# Minibinder design review: a Geodermatophilaceae cupredoxin domain

The target is a cupredoxin domain-containing protein from a Geodermatophilaceae bacterium.

Target sequence: MLVGCGGGGGEDTGGDDGEAAGTITIADFAYGEPLTVAPEALIRVVNEDSASHDVDATDGTSFNTDLLGQGEELTFNAPSEEGTYDFTCSEHPQMSGQLIVAA

Starting binder: QKVRPPRKPTAQEFAWLARNVEELIKGDFSESEMQVENLTISIRRFGLDKLLPYLRRLEEYARRGDEIGARRVAIEMRIEVLRIYEEHLKNQ

Co-folded model of the target and the binder:
């Protein structure tokens, strides 16, 4: 009954991850499955490859991260407008991913 | 941002590059324009500009519908990628 899902509890346990709406984990020259997040949500990016990667919206304006070296992390905010945003790596443009922004 | 100074590729990037050239060799060149555009960006980032003439020659053959010629250029490019990688390993 009391699912201990303990609604409140979750946000205190992680600390670090509890504030990001989602994480893009870069491995094997791939971004993984599309995330769906709310407008302006905080997104974490983690690079597990030895190659450096970034997250650049193909529209050229919505988001553009710095390069992440191996093991590095950063955060950025999702766009304020709802929609589907394709992105690539500026150094490996065959790598593509998708961010879905929906309220 | 996409005009960063060239840098040496990592071993993982050499393997990735070789894989992409192999995809060209195995294909029918119907999507080669996109593949070549993408590879050109990476090759310039890697400071491997001597590979660019292979991509230009490949495009010339592909535009003419000459798959045999395009594939032969791609095979030559693969050989050159491997040679560059061997040189990279020697300088480790």
């Amino acid at each position: 009954m009391l699912v201990g899902c303990g609604g409140g509890g979750g946000e205190d346990t992680g600390g670090d991850d509890g504030e990001a709406a989602g994480t893009i984990t870069i491995a094997d020259f791939a971004y993984g499955e599309p995330l769906t997040v709310a407008p302006e949500a905080l997104i974490r990016v983690v690079n597990e490859d030895s190659a450096s990667h970034d997250v650049d919206a193909t529209d050229g304006t919505s988001f553009n991260t710095d390069l992440l070296g191996q093991g590095e992390e950063l955060t950025f905010n999702a766009p304020s407008e709802e929609g589907t945003y394709d992105f690539t790596c500026s150094e490996h443009p065959q790598m593509s991913g998708q961010l879905i922004v929906a309220a | 941002q996409k005009v960063r100074p060239p840098r040496k590729p990592t071993a993982q990037e050499f393997a990735w590059l070789a894989r992409n050239v192999e995809e060209l060799i195995k294909g029918d060149f119907s999507e080669s324009e996109m593949q070549v555009e993408n590879l050109t960006i990476s090759i310039r980032r890697f400071g491997l500009d001597k590979l660019l003439p292979y991509l230009r020659r490949l495009e010339e053959y592909a535009r003419r519908g000459d798959e045999i010629g395009a594939r032969r250029v791609a095979i030559e490019m693969r050989i050159e990628v491997l040679r560059i990688y061997e040189e990279h390993l020697k300088n480790q």

All structures and binding effects described here come from computation, not measurement.

## The binder's N-terminal loop and helices

Following Arg4Gln and Leu39Met, the binder is predicted to bind more weakly than the starting design. In its N-terminal loop, Arg4 forms salt bridges with target Asp54 and Glu91, lies against Leu67 and hydrogen-bonds to Ser90. The shorter, neutral glutamine only grazes Glu91. Binder position 39 brushes target Gln94 either way, so losing the arginine is the likelier cause.

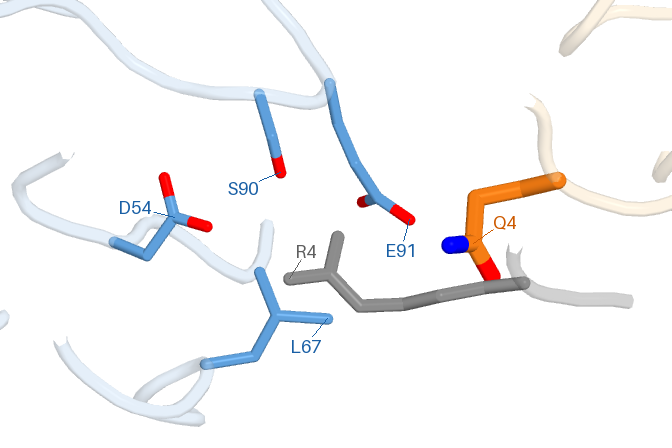
Arg4Gln, with the old side chain gray, the new one orange, and target Asp54, Leu67, Ser90 and Glu91 blue. Only one of the repeated predictions is pictured each time, with dashes for its possible hydrogen bonds; only those that persist from model to model count as bonds in the text.

Set against the starting design, the Asn20Val and Glu60Asp variant binds tighter in the prediction. On helix 1, valine trades a hydrogen bond to target Gln94 for packing against it, while binder position 60, on helix 3, has no steady contact. Nonpolar packing may suit this spot, though neither swap is tested alone. Both carry forward.

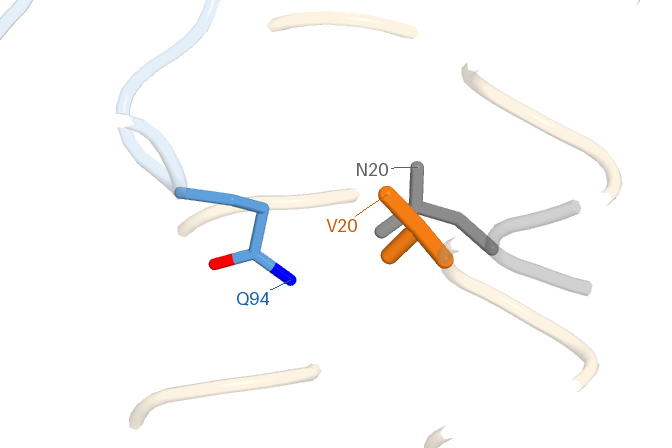
Asn20Val beside target Gln94.

The expected effect of Arg4Lys, Trp16Lys and Ile41Trp is that binding gets much weaker. No reliable bound structure emerges. Beyond the Arg4 network, the swaps put at risk binder Trp16's packing against target Phe29, His92 and Gln94, and binder Ile41's against target Pro93. Lysine cannot supply a broad aromatic face, and tryptophan may be too bulky at 41.

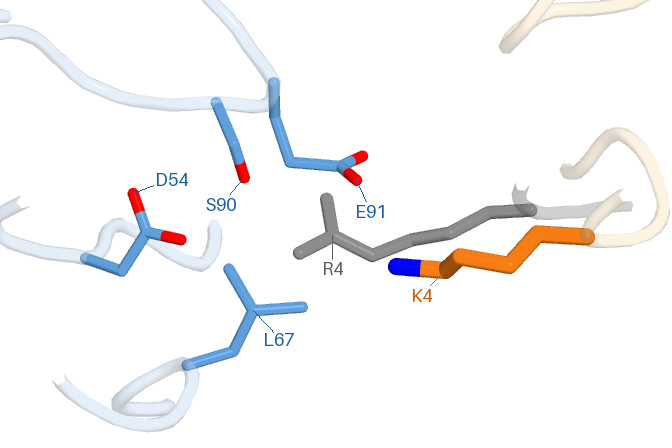
Arg4Lys, overlaid on the earlier pose, with target Asp54, Leu67, Ser90 and Glu91.

The Glu22Tyr, Glu37Arg and Arg56Ala variant is modelled as a stronger binder than the best design so far. These positions, one on each helix, have no lasting target contact before or after, so their contacts do not explain the gain. All three swaps are kept.

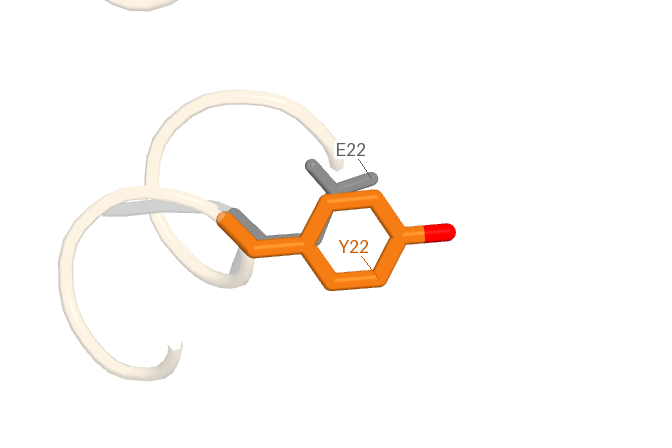
Glu22Tyr, with no target residue near enough to draw.

Under Lys2Arg, Arg4Asn and Arg7Asn, the interface is predicted to become far weaker. In the best design so far, Lys2 pairs with target Asp54 and Asp56, while binder Arg7 joins Arg4 at target Glu91. The variant cannot be placed with confidence. Two short, neutral asparagines probably leave this acidic patch poorly matched.

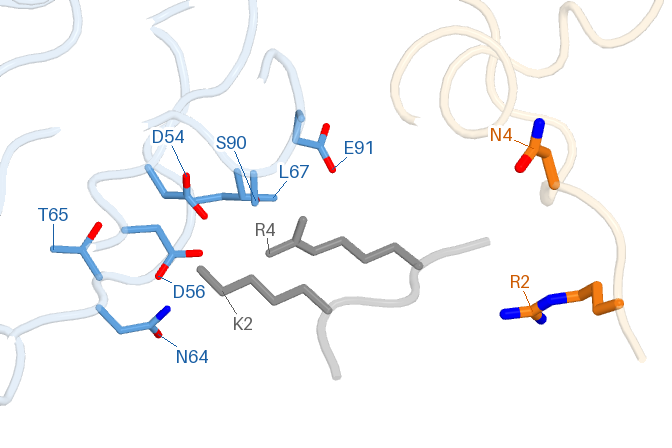
Lys2Arg and Arg4Asn, overlaid on the earlier pose, near target Asp54, Asp56, Leu67 and Glu91.

## The target's Phe29 patch

For the Gln12Met and Arg19Ala variant, computed binding is much weaker than for the best design so far. On helix 1, Gln12 hydrogen-bonds to target Asp49 and Ser50 and to the backbone of Ser50 and Ala51. Methionine keeps its packing against target Phe29 and Asp49 but none of those bonds. Binder Ala19 loses arginine's salt bridge and backbone hydrogen bond to target Asp28. Either polar loss could matter.

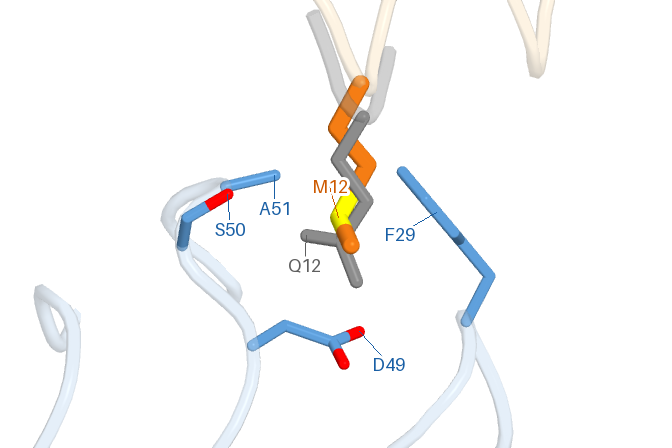
Gln12Met with target Phe29, Asp49, Ser50 and Ala51.

Following Gln12Leu, Glu13Met and Asn38Ala, the binder is expected to bind far more weakly, and its placement is uncertain. Binder Glu13 rests against target Phe29, Ala51 and His92 and hydrogen-bonds to that histidine; Asn38, on helix 2, meets target Pro93 and Gln94. The nonpolar replacements plausibly sacrifice hydrogen bonds at 12 and 13 and reach at 38.

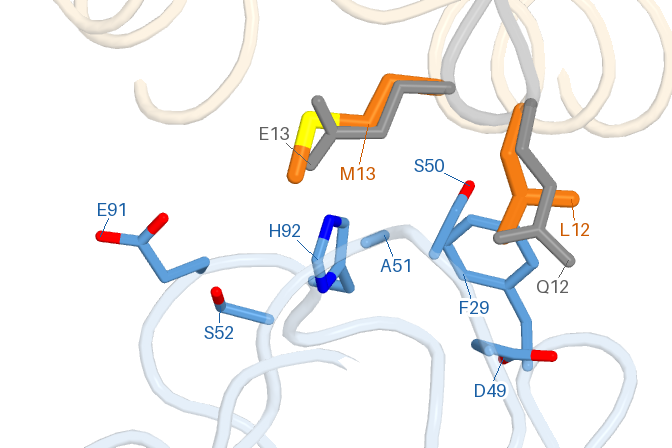
Gln12Leu and Glu13Met, overlaid on the earlier pose, near target Phe29, Asp49, Ser50, Ala51 and His92.

## The target's acidic side chains

Against the best design so far, the Arg4Lys, Pro6Lys and Asp60Glu variant is predicted to bind more weakly. Binder Lys4 keeps target Ser90 and Glu91 but loses Asp54 and Leu67, suggesting that charge alone cannot replace arginine's broad guanidinium group. Binder positions 6 and 60 still make no steady contact. Elsewhere, binder Lys2 loses its bridge to target Asp54. A new backbone hydrogen bond between binder Gln35 and target Gln94 does not make up the difference, nor does separating binder Glu13 from the like-charged target Glu91.

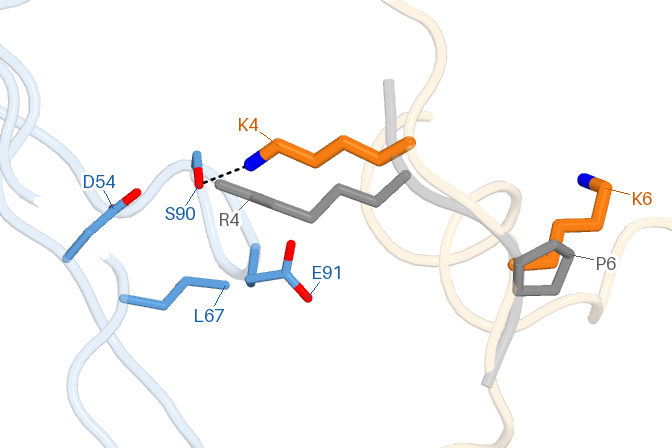
Arg4Lys and Pro6Lys with target Asp54, Leu67, Ser90 and Glu91.

The modelled effect of Lys2Phe, Leu39Glu and Arg45Lys is that binding gets much weaker, with no dependable pose. Phenylalanine cannot form binder Lys2's salt bridges, and Glu39 adds negative charge where leucine skimmed target Gln94. On helix 2, Arg45 both leans on and ion-pairs with target Glu91, which lysine may do less well.

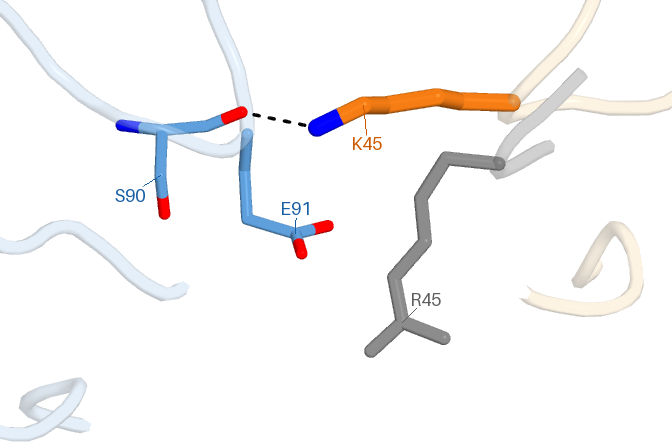
Arg45Lys with target Ser90 and Glu91.

The Lys2Leu, Arg19His and Phe46Tyr variant is predicted to be a far weaker binder than the best design so far. Its bound arrangement is unresolved. Binder Phe46 only grazes target His92, whereas the other swaps remove positive partners for target Asp54, Asp56 and Asp28, making lost charge pairing a reasonable explanation.

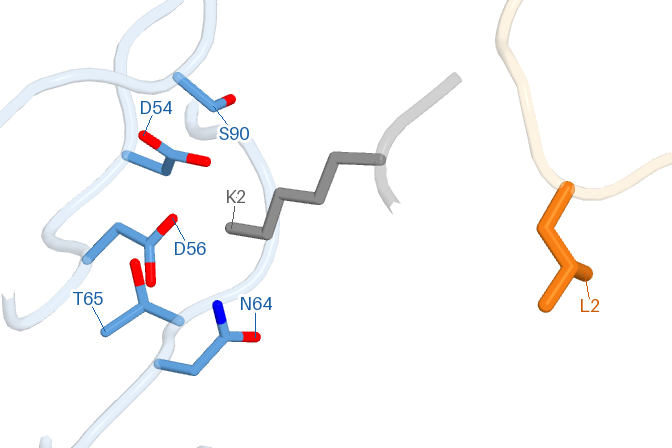
Lys2Leu, overlaid on the earlier pose, near target Asp54 and Asp56.

## The target loops around Ala51 and Glu91

Under Thr10Val and Phe14Tyr, the interface is expected to become stronger. In the binder's loop, Thr10 only brushes target Ser50 and Ala51; valine, with a methyl in place of the hydroxyl, packs against Ala51. Binder position 14 has no steady contact either way, and binder Glu13 no longer sits close to target Glu91. Better packing and less repulsion may both help. The two swaps carry forward.

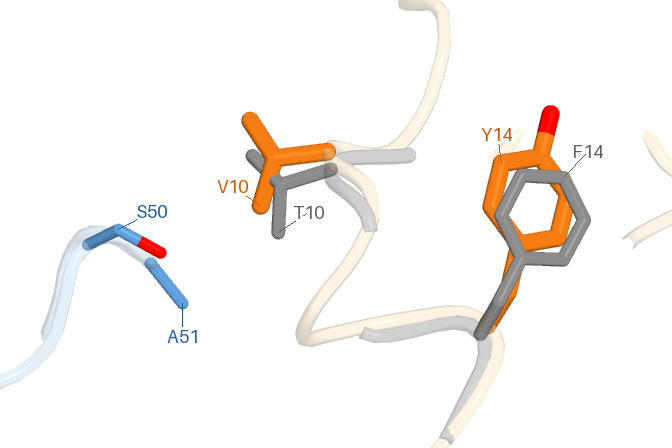
Thr10Val and Phe14Tyr with target Ser50 and Ala51.

For the Glu13Tyr and Arg45Lys variant, predicted binding falls far below that of the best design so far. No trustworthy pose shows why. Tyrosine may crowd binder Glu13's place among target Phe29, Ala51 and His92, while lysine may loosen the hold on target Glu91.

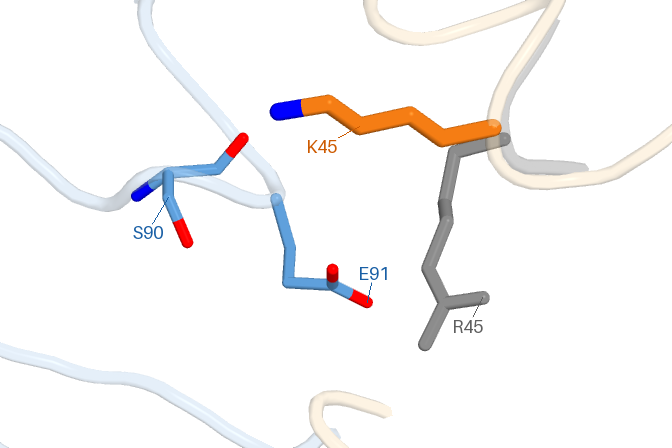
Arg45Lys, overlaid on the earlier pose, with target Ser90 and Glu91.

Following Arg4Tyr, Arg7His and Gln12Lys, the binder is computed to bind much more weakly. Its Tyr4 hydrogen-bonds to target Asp54 and covers Leu67, Ser90 and Glu91, but forms no salt bridges. Binder His7 scarcely reaches Glu91, Lys12 retains only target Phe29, and binder Arg19 loses its bridge to target Asp28. Binder Glu13 again approaches target Glu91. These changes apparently outweigh a new salt bridge from binder Lys2 to target Asp66 and packing of binder Phe46 against target His92.

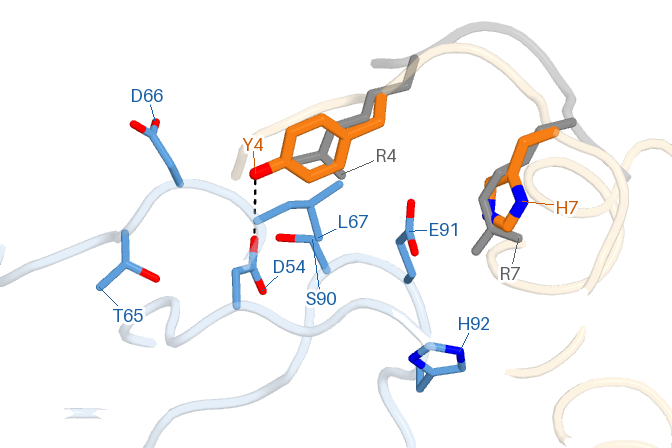
Arg4Tyr and Arg7His near target Asp54, Leu67, Ser90 and Glu91.

Compared with the best design so far, the Lys2Glu and Gln12Tyr variant binds far more weakly in the model. Binder Lys2 has no steady contact at this stage, and neither does its replacement. Binder Tyr12 still packs against target Phe29 and Asp49, but exchanges glutamine's hydrogen-bond network for a bond to target Asp28, probably a poor trade. Binder Arg45 also gives up its bridge to target Glu91 for a hydrogen bond to the Ser90 backbone, while binder Glu13 nears Glu91.

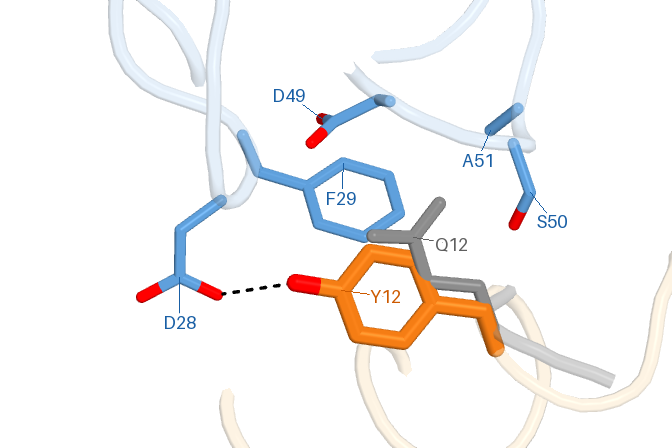
Gln12Tyr with target Asp28, Phe29, Asp49, Ser50 and Ala51.

The predicted effect of Glu13Asn, Asn38His and Arg45Phe is that binding gets much weaker. No convincing complex results. Phenylalanine cannot form a salt bridge with target Glu91, the shorter asparagine may miss target His92, and histidine may fit poorly against target Pro93 and Gln94. Their shares cannot be separated.

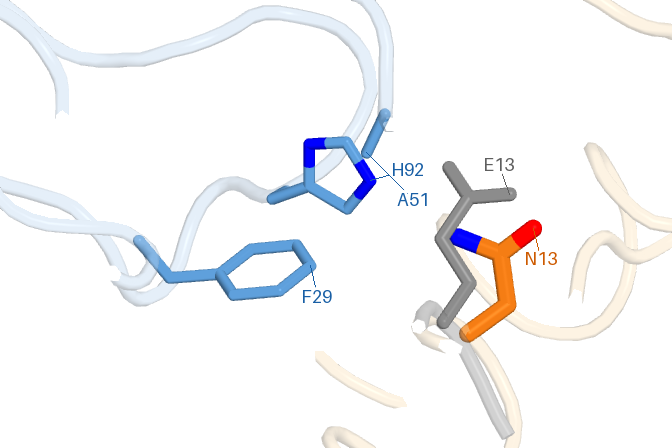
Glu13Asn, overlaid on the earlier pose, with target Phe29, Ala51 and His92.

The Lys2Gly and Val10Phe variant is expected to be a weaker binder than the best design so far. Binder position 2 remains without steady contact, Phe10 covers target Ser50 as well as Ala51, and binder Phe46 gains packing against target His92. The cost may instead come from glycine's flexibility, or from binder Glu13 returning toward target Glu91.

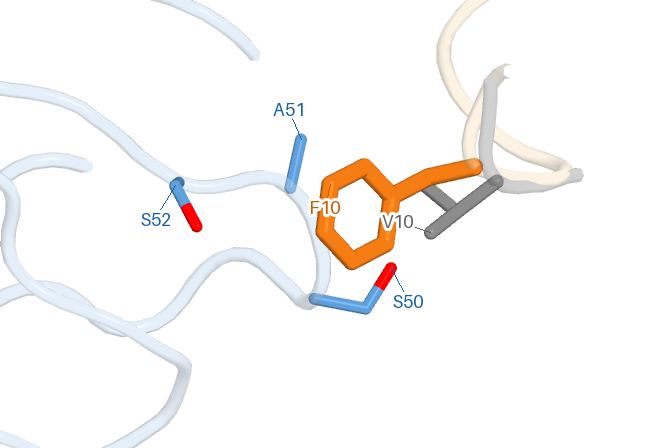
Val10Phe with target Ser50, Ala51 and Ser52.

Under Arg4Lys, Pro5Lys and Val20Gln, the modelled interface becomes weaker. Binder Lys4 keeps only the salt bridge to target Glu91, and binder Gln20 merely grazes target Gln94, where valine packed. Both losses fit the earlier variants. Binder position 5 has no steady contact either way, though removing proline may loosen the loop.

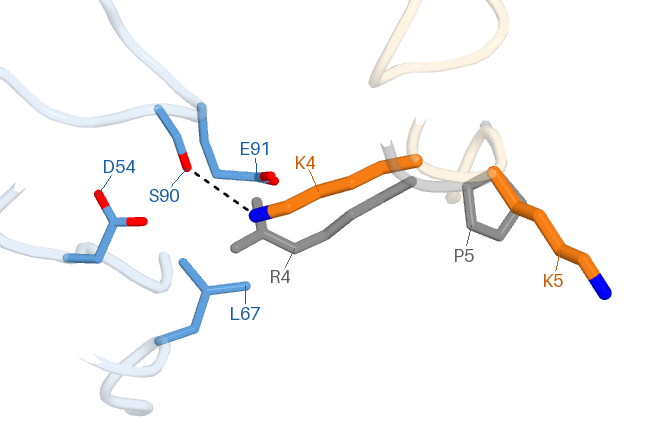
Arg4Lys and Pro5Lys with target Asp54, Leu67, Ser90 and Glu91.

## The whole interface

The best design overall carries Thr10Val, Phe14Tyr, Asn20Val, Glu22Tyr, Glu37Arg, Arg56Ala and Glu60Asp. It is predicted to bind far better than the start, with a confidently modelled interface.

Final binder: QKVRPPRKPVAQEYAWLARVVYELIKGDFSESEMQVRNLTISIRRFGLDKLLPYLARLEDYARRGDEIGARRVAIEMRIEVLRIYEEHLKNQ

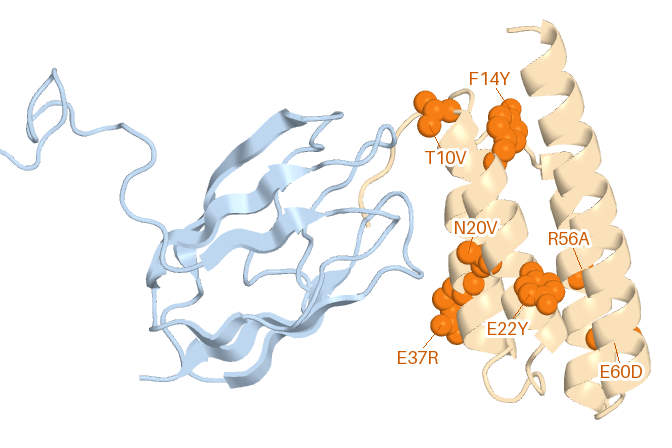
The final complex, with the target pale blue, the binder pale orange and the changed side chains as orange spheres.

The predictions favor arginines facing the target's acidic loops: binder Arg4 at target Asp54 and Glu91, Arg7 and Arg45 at target Glu91, and Arg19 at target Asp28. They also favor polar side chains on helix 1, with Gln12 bonding to target Asp49 through Ala51 and Glu13 to target His92. Packing comes from the binder's aromatic Trp16 against target Phe29, His92 and Gln94, and its modestly sized Asn38 and Ile41 against target Pro93. Binder Ser42, never varied, bonds to the target's Glu91 backbone. Small nonpolar valines appear to suit binder positions 10 and 20.

The predictions disfavor replacing binder Arg4 or Arg45, even with lysine, and trading the hydrogen bonds at 12 and 13 for bulk or hydrophobicity. Every variant combines swaps, so these preferences for individual positions remain inferences.